Scientist: A valine on a helix of bacterial glycyl-tRNA ligase, our target, lies against a tyrosine of a designed nanobody. Numbering runs sequentially along each chain.

The target sequence: MHLNPVLAPYKVAILPLSKQLKEEAEELLLAFVKEFSTTYDETGSIGKRYRRQDSIGTPYCVTVDFDSKDNKTYTLRDRDTMEQVRMSKEEIIKFVKEKIRF

The starting binder: EVQLVESGGGVVQPGGSLRLSCAASGSISISNNMYWYRQAAGIERELIATIISTGIRVYVDSVKGRFTISRDNSENTMYLQMNSLRAEDTGLYYCAAGKGVYGVGAQYWGQGTLVTVSS

Here is the predicted structure of the unmutated complex.
């Protein structure tokens, strides 16, 4: 990335799809805050959360769903491409750290 | 000049309570992501609690239900209320602040305050 800017205040926002997923989402938050600035957004529909995070410049949203509870994978959404990829916690950490090094 | 200054450490009996303070100055706002770390002798410094800018608080299992992180924006000060203290809580307690500009969570550190839990 050619920009030499102040990066977004948050690199990742964690989006639990249900209040029943709060424990899973909190474990993810603990792991991520050690590596990069992370926020949490549990309010409104998923599309409204994406828009809210896009408006404050968050490049990645990580969604916690019921499959996450079963298989420990999460959906990473890229703000710029709008692509979504299911990744493990460790894969997400590696991916995001590589991207914010630009 | 940027500083984080911890206070409130001391010697306490098992089952007792302590309240740690972390006063921030300079360009650090306590409203940003803030962290408490603990370092026991002979081990690496470990994150034990965090409060993110939206006010959500998250704790590691070993302190959950016993420790409470809070902050007072008017004093630019973060706190850690520690109840039901155990011998294994003995260690040096650090506050830390992040900005997330380069993907590192805890970027500014205090010098630490010592907590000793012993009879």
């Amino acid at each position: 990335m050619h920009l030499n800017p102040v990066l977004a205040p948050y690199k990742v926002a964690i989006l639990p799809l249900s209040k029943q997923l709060k424990e899973e989402a909190e474990e993810l938050l603990l792991a991520f805050v050690k590596e990069f600035s992370t926020t949490y957004d549990e309010t409104g529909s998923i599309g409204k959360r994406y828009r809210r995070q896009d408006s404050i410049g968050t490049p990645y949203c990580v969604t916690v769903d019921f499959d996450s509870k079963d298989n420990k994978t999460y959906t990473l959404r890229d703000r710029d491409t709008m692509e979504q990829v299911r990744m493990s916690k460790e894969e997400i950490i590696k991916f995001v750290k590589e991207k914010i090094r630009f | 000049e940027v500083q984080l200054v911890e206070s409130g450490g001391g010697v306490v009996q098992p089952g007792g309570s302590l309240r740690l303070s972390c006063a921030a100055s300079g360009s650090i706002s306590i409203s940003n992501n803030m962290y408490w770390y603990r370092q026991a002798a002979g081990i690496e410094r470990e994150l034990i609690a965090t409060i993110i800018s939206t006010g959500i608080r998250v704790y590691v299992d070993s302190v959950k239900g016993r420790f409470t992180i809070s902050r007072d924006n008017s004093e630019n000060t973060m706190y850690l209320q520690m109840n039901s203290l155990r011998a294994e809580d003995t260690g040096l307690y650090y506050c830390a602040a992040g900005k997330g500009v380069y993907g590192v969570g805890a970027q500014y550190w205090g010098q630490g305050t010592l907590v000793t839990v012993s009879s």

Colleague: That is target Val33, against binder Tyr35 in CDR1. CDR2 meets target Tyr10, Glu26, Leu29, Leu30, Thr39 and Tyr40, while CDR3 reaches target Lys11. Every structure and binding effect we discuss is computed, not measured. Each round starts from the best design so far, the parent sequence.

Scientist: Binder Ile52 rests against target Leu29, Thr39 and Tyr40. Could Ile52→Leu cost some grip?

Colleague: Yes, the predicted grip loosens, so Ile52 stays. No reliable pose emerges, but the side chain's branching may matter in this parent sequence.

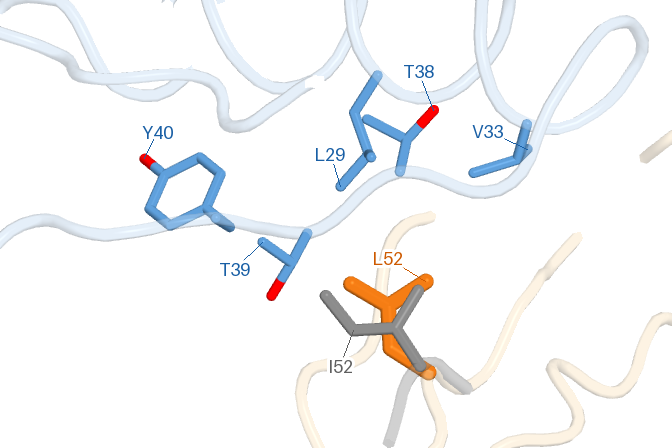
Ile52→Leu, with the old side chain gray, the new one orange, and target Leu29, Val33, Thr38, Thr39 and Tyr40 blue. Only one of the repeated predictions is pictured each time, with dashes for its possible hydrogen bonds; the discussion ignores those that don't recur across predictions.

Scientist: Binder Val104 in CDR3 grazes target Glu35 and Phe36. True or false: Val104→Gly strengthens binding.

Colleague: True, predicted binding improves, and Gly104 enters the parent sequence. It brushes the same residues plus target Ser37. Those faint contacts explain little; perhaps glycine lets the loop settle more easily.

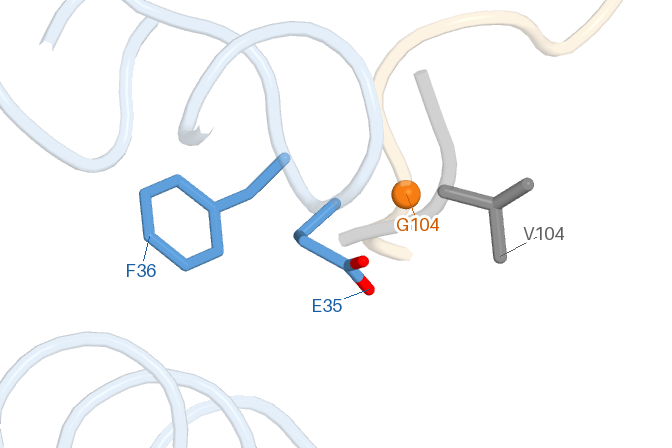
Val104→Gly beside target Glu35 and Phe36.

Scientist: Binder Asn33 hydrogen-bonds to target Thr38's backbone, binder Lys99 has no lasting contact, and binder Gly103 skims target Val6, Lys11 and Ile100. Do Asn33→Asp, Lys99→Arg and Gly103→Val together strengthen, weaken or preserve binding?

Colleague: They preserve it, by this estimate, and are left behind. Asp33 loses the hydrogen bond, Arg99 finds no steady partner, and Val103 leans on target Ile100. Binder Ile52 also slips off target Leu29, so gains and losses may cancel.

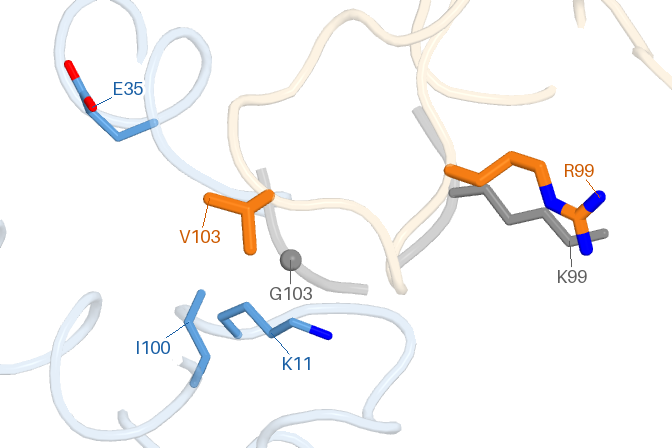
Gly103→Val and Lys99→Arg with target Lys11, Glu35 and Ile100.

Scientist: Binder Tyr59 in CDR2 just reaches target Leu30. Could Tyr59→Phe loosen the grip?

Colleague: No, the modelled grip stays as before, and so does the parent sequence. Phenylalanine makes the same light contact, suggesting that the hydroxyl contributes little.

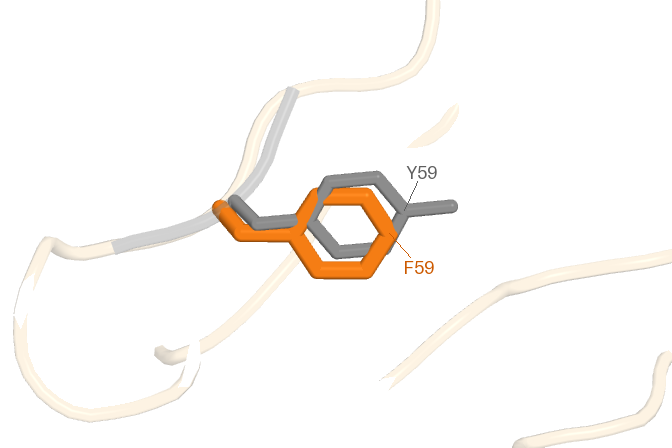
Tyr59→Phe, with no target residue close enough to be drawn.

Scientist: Binder Thr54, also in CDR2, brushes target Thr39 and Tyr40. True or false: Thr54→Asn strengthens binding.

Colleague: False; predicted binding is essentially unchanged, and Thr54 stays. Asparagine hydrogen-bonds to target Tyr40's backbone, but that may only repay the cost of taking its amide out of water.

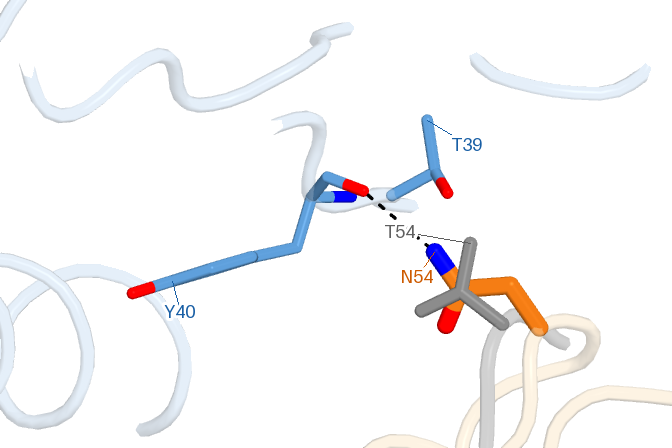
Thr54→Asn beside target Thr39 and Tyr40.

Scientist: Binder Ile52 now sits against target Leu29 and Thr39. What is your best estimate for Ile52→Thr: stronger, weaker or unchanged binding?

Colleague: Far weaker, by this estimate, so it is dropped. There is no dependable pose, but a smaller, polar side chain probably covers target Leu29 poorly.

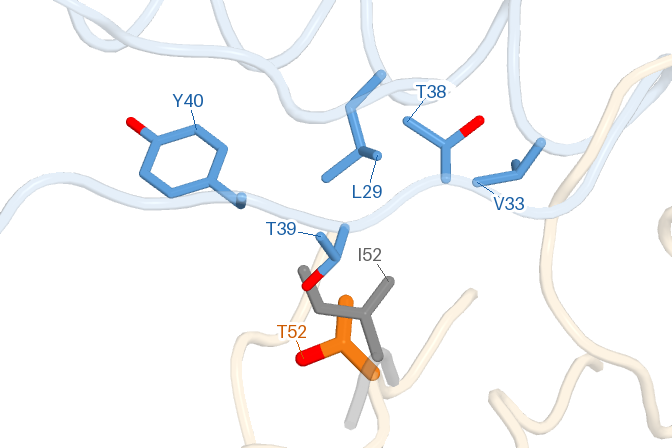
Ile52→Thr, laid onto the earlier design's pose, near target Leu29, Thr39 and Tyr40.

Scientist: Starting from those same Ile52 contacts, could Ile52→Leu cost grip now that the binder carries Gly104?

Colleague: No, this time the predicted grip holds, though Ile52 is retained. Leucine keeps contact with target Leu29 but not Thr39. Its effect apparently depends on the rest of the binder.

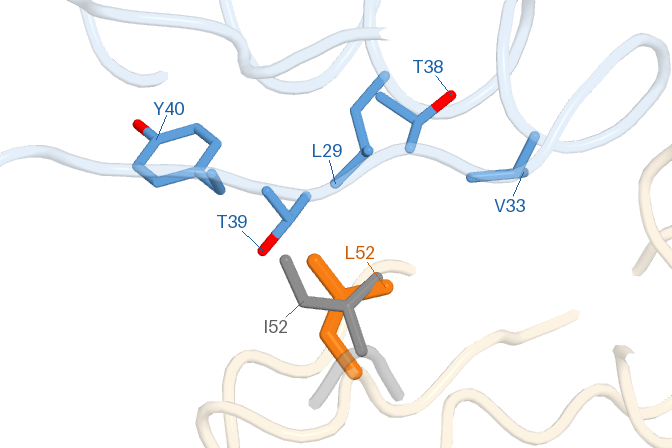
Ile52→Leu among target Leu29, Val33, Thr38, Thr39 and Tyr40.

Scientist: In CDR3, binder Tyr102 grazes target Val6 and Phe102; binder Gly103, target Val6, Lys11 and Ile100; and binder Gly104, target Glu35, Phe36 and Ser37. True or false: combining Tyr102→Trp, Gly103→Tyr and Gly104→Ala strengthens binding.

Colleague: False; computed binding gets weaker, and none is kept. The pose is uncertain. Added bulk or lost glycine flexibility could be responsible, but no single mutation can be blamed.

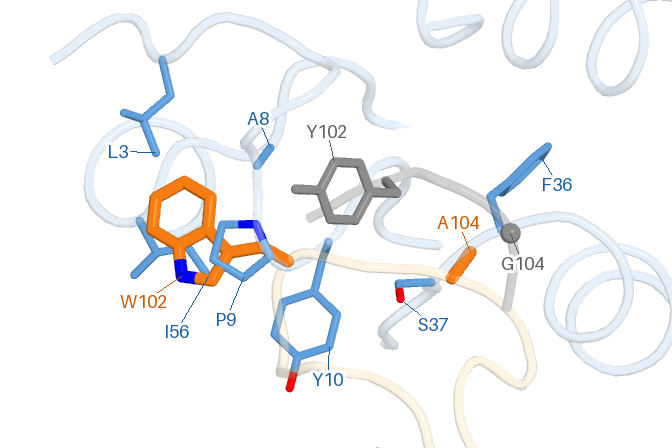
Tyr102→Trp and Gly104→Ala, laid onto the earlier design's pose, near target Pro9, Tyr10, Phe36 and Ser37.

Scientist: Binder Val58 in CDR2 nestles against Glu26, Leu29 and Leu30 of the target helix. Would Val58→Met strengthen, weaken or preserve binding?

Colleague: Weaken it greatly, the prediction says, so Val58 stays. With no trustworthy pose, I can only infer that methionine is too long to fit against the helix.

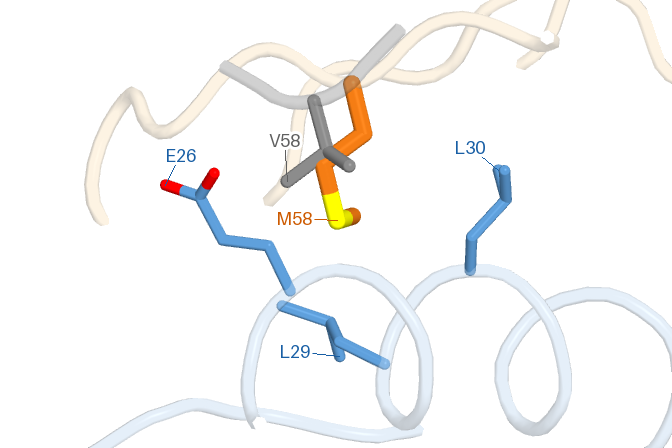
Val58→Met beside target Glu26, Leu29 and Leu30.

Scientist: Binder Val101 in CDR3 lightly touches target Val6 and Leu7. Could Val101→Ile cost some grip?

Colleague: No, the expected grip is as before, and the parent sequence stands. The larger side chain settles against target Leu7, but that extra nonpolar contact seems to add little.

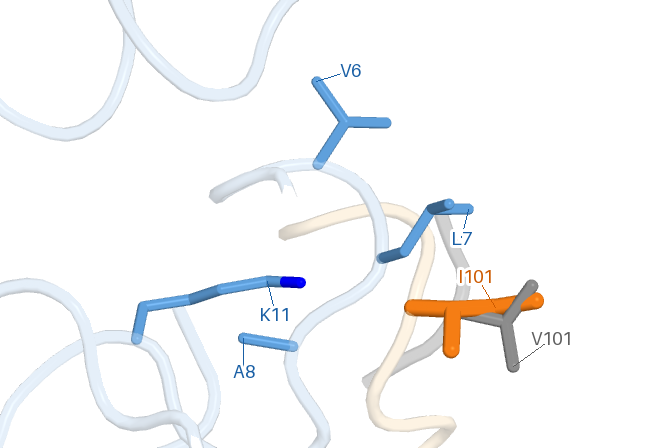
Val101→Ile with target Val6, Leu7, Ala8 and Lys11.

Scientist: Back to binder Val58, against target Glu26, Leu29 and Leu30. True or false: Val58→Asp strengthens binding.

Colleague: False; predicted binding gets much weaker, and the mutation is discarded. No clear pose results. A negative charge would plausibly repel target Glu26 and be costly to bury beside the leucines.

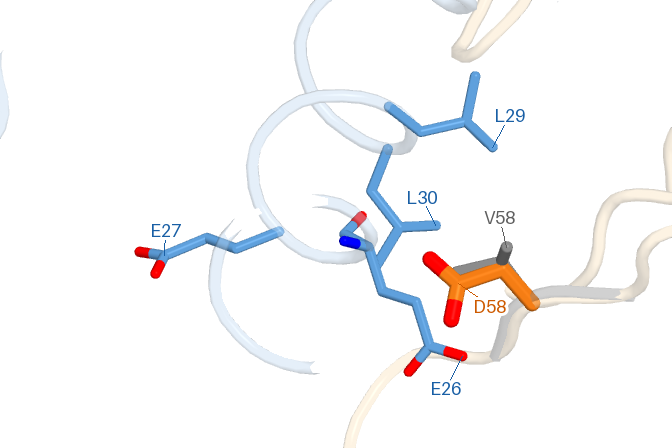
Val58→Asp, laid onto the earlier design's pose, near target Glu26, Glu27, Leu29 and Leu30.

Scientist: Binder Thr54 still only skims target Thr39 and Tyr40. Do you expect Thr54→Phe to strengthen, weaken or preserve binding?

Colleague: Weaken it, by this estimate, so Thr54 remains. The binder cannot be placed reliably. This stretch of target strand may accommodate a compact polar group more easily than a bulky ring.

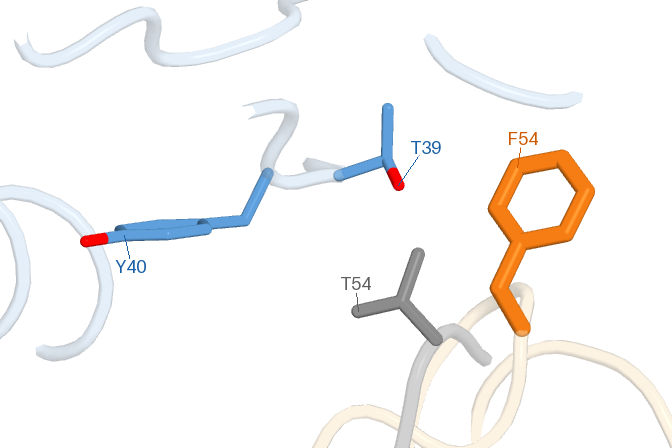
Thr54→Phe beside target Thr39 and Tyr40.

Scientist: Binder Gly100 in CDR3 makes glancing contact with target Leu7, Ala8, Pro9, Lys11 and Ser37. Could Gly100→Pro loosen the grip?

Colleague: No, the computed grip is about the same, and Gly100 stays. Proline lies against different target residues, Lys34, Glu35 and Phe36, which suggests a rearrangement with no net benefit.

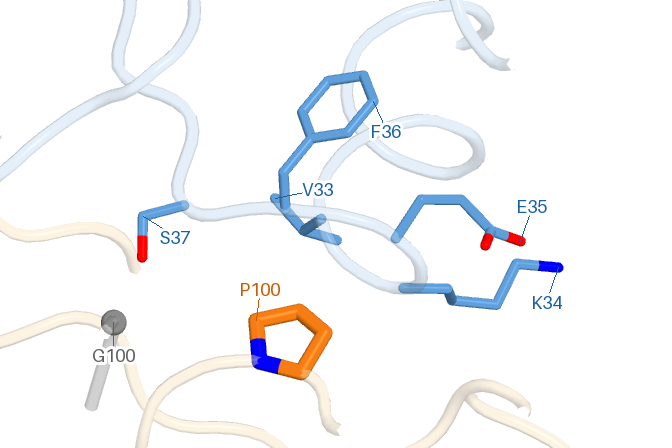
Gly100→Pro, with the old binder laid onto the new pose, near target Lys34, Glu35 and Phe36.

Scientist: Binder Tyr35 presses on target Val33. True or false: Tyr35→Ile strengthens binding.

Colleague: True, modelled binding improves, and Ile35 joins the parent sequence. It still meets target Val33, and now binder Asn33 does too. Replacing the ring with a compact nonpolar group may let CDR1 close around that valine.

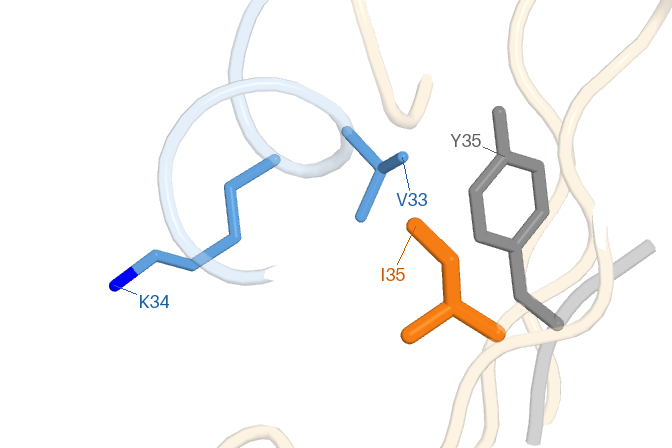
Tyr35→Ile beside target Val33 and Lys34.

Scientist: Binder Thr50 in CDR2 also rests on target Val33. Your best estimate for Thr50→Phe: stronger, weaker or the same?

Colleague: Much weaker binding is predicted, so Thr50 stays. No convincing pose emerges, but there is probably no room for a ring so close to the helix.

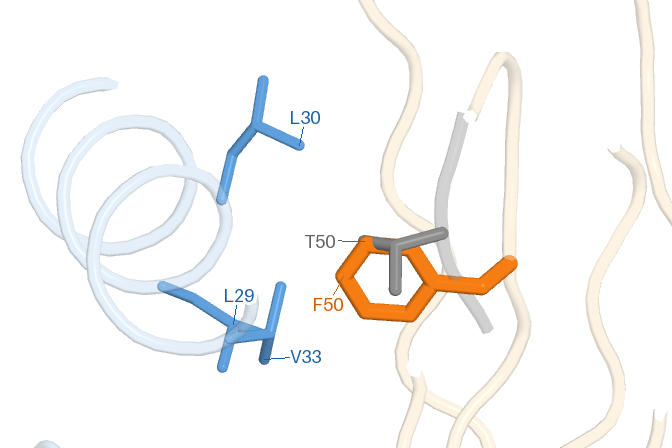
Thr50→Phe with target Leu29, Leu30 and Val33.

Scientist: Binder Val58 currently contacts target Glu26 and Leu30. Could Val58→Ala cost the binder some grip?

Colleague: No, the predicted grip tightens, and Ala58 is carried forward. It keeps both contacts, while binder Thr50 gains one with target Leu29. A small side chain may let the helix approach more closely, which fits the methionine and aspartate rounds.

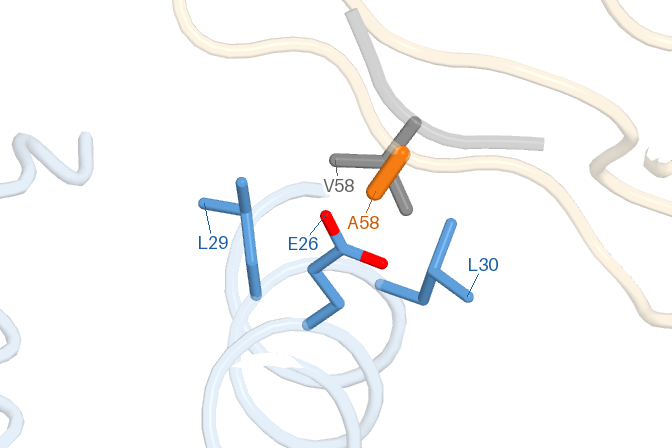
Val58→Ala beside target Glu26, Leu29 and Leu30.

Scientist: Binder Asn33 touches target Val33 and hydrogen-bonds to target Thr38's backbone. Binder Tyr59 grazes target Leu30, and binder Gly104 brushes target Glu35, Phe36 and Ser37. True or false: Asn33→Trp, Tyr59→Leu and Gly104→Tyr together strengthen binding.

Colleague: False; predicted binding gets far weaker, and the parent sequence stands. Trp33 lies against target Val33 and Ser37 without the hydrogen bond, Leu59 still grazes target Leu30, and Tyr104 contacts target Ile100 and hydrogen-bonds to its backbone. Binder Asn32 gains contact with target Tyr10, and binder Gly103 forms a backbone-to-backbone hydrogen bond with target Ser37, but binder Ile52 leaves target Leu29. The lost contacts may matter more than the new ones, though this round cannot separate the mutations.

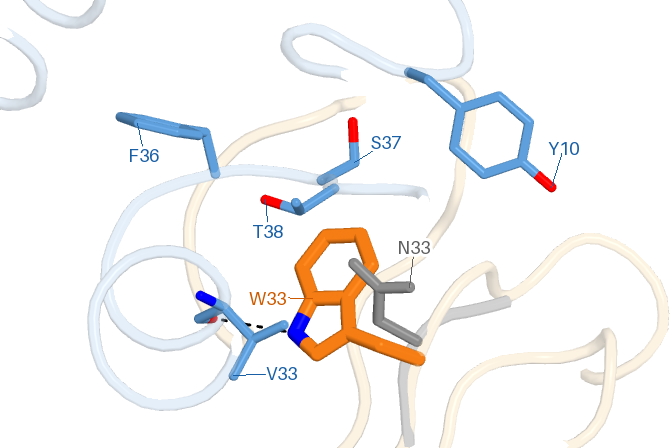
Asn33→Trp among target Tyr10, Val33, Phe36, Ser37 and Thr38.

Scientist: Binder Ile52 meets target Leu29, Thr39 and Tyr40, binder Thr54 skims the latter two, and binder Ile56 leans on target Tyr40. Would Ile52→Leu, Thr54→Asn and Ile56→His together strengthen, weaken or preserve binding?

Colleague: Strengthen it, by this estimate, and all three are kept. Leu52 sits against target Leu29 and Thr39. Asn54 hydrogen-bonds to target Thr39 and the backbone of Tyr40, while His56 stays on target Tyr40 and adds a hydrogen bond to target Glu26. Binder Val101 gains contact with target Pro9, and binder Thr50 loses target Leu29. The new polar contacts may work together. Leu52 and Asn54 gave no predicted gain singly, but those parent sequences differed and His56 never appears alone, so none can take the credit.

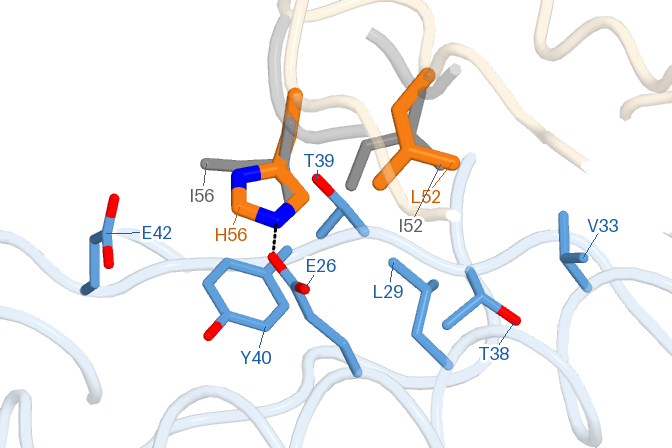
Ile52→Leu and Ile56→His near target Glu26, Leu29, Thr39 and Tyr40.

Scientist: Which design comes out best overall?

Colleague: That one, which carries Tyr35→Ile, Ile52→Leu, Thr54→Asn, Ile56→His, Val58→Ala and Val104→Gly. It is predicted to bind far better than the starting design, and its interface is modelled with confidence.

Its sequence: EVQLVESGGGVVQPGGSLRLSCAASGSISISNNMIWYRQAAGIERELIATILSNGHRAYVDSVKGRFTISRDNSENTMYLQMNSLRAEDTGLYYCAAGKGVYGGGAQYWGQGTLVTVSS

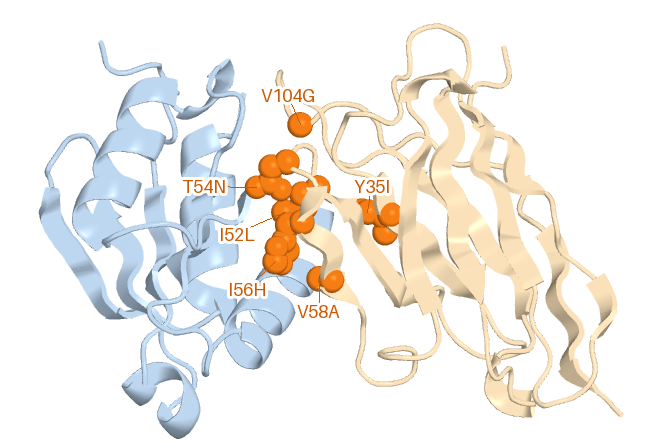
The whole final complex, with the target pale blue, the binder pale orange, and side chains that differ from the start as orange spheres.

Scientist: So what does this target want from a binder?

Colleague: The predictions favor a close, mostly nonpolar fit along the helix. Binder Asn33, Ile35 and Thr50 surround target Val33, framework Leu47 covers target Leu30 and Lys34, and the small Ala58 fits against target Glu26 and Leu30. Binder position 52 does best with a hydrophobic side chain on target Leu29, isoleucine or leucine depending on context.

Around that patch, they favor hydrogen-bonding side chains: binder Asn33 and Asn54 along the target strand from Thr38 to Tyr40, binder Ser53 to target Tyr10, and binder His56 to target Glu26. In CDR3, glycine is preferred at 104, while binder Lys99, Val101 and Tyr102 rest on target Phe36, Pro9 and Leu7 respectively, and Val101's backbone bonds to target Lys11.

They argue against phenylalanine at binder positions 50 and 54, a long or negatively charged side chain at 58, and a small polar one at 52. Adding bulk at several loop positions at once is also disfavored, even where it creates new contacts.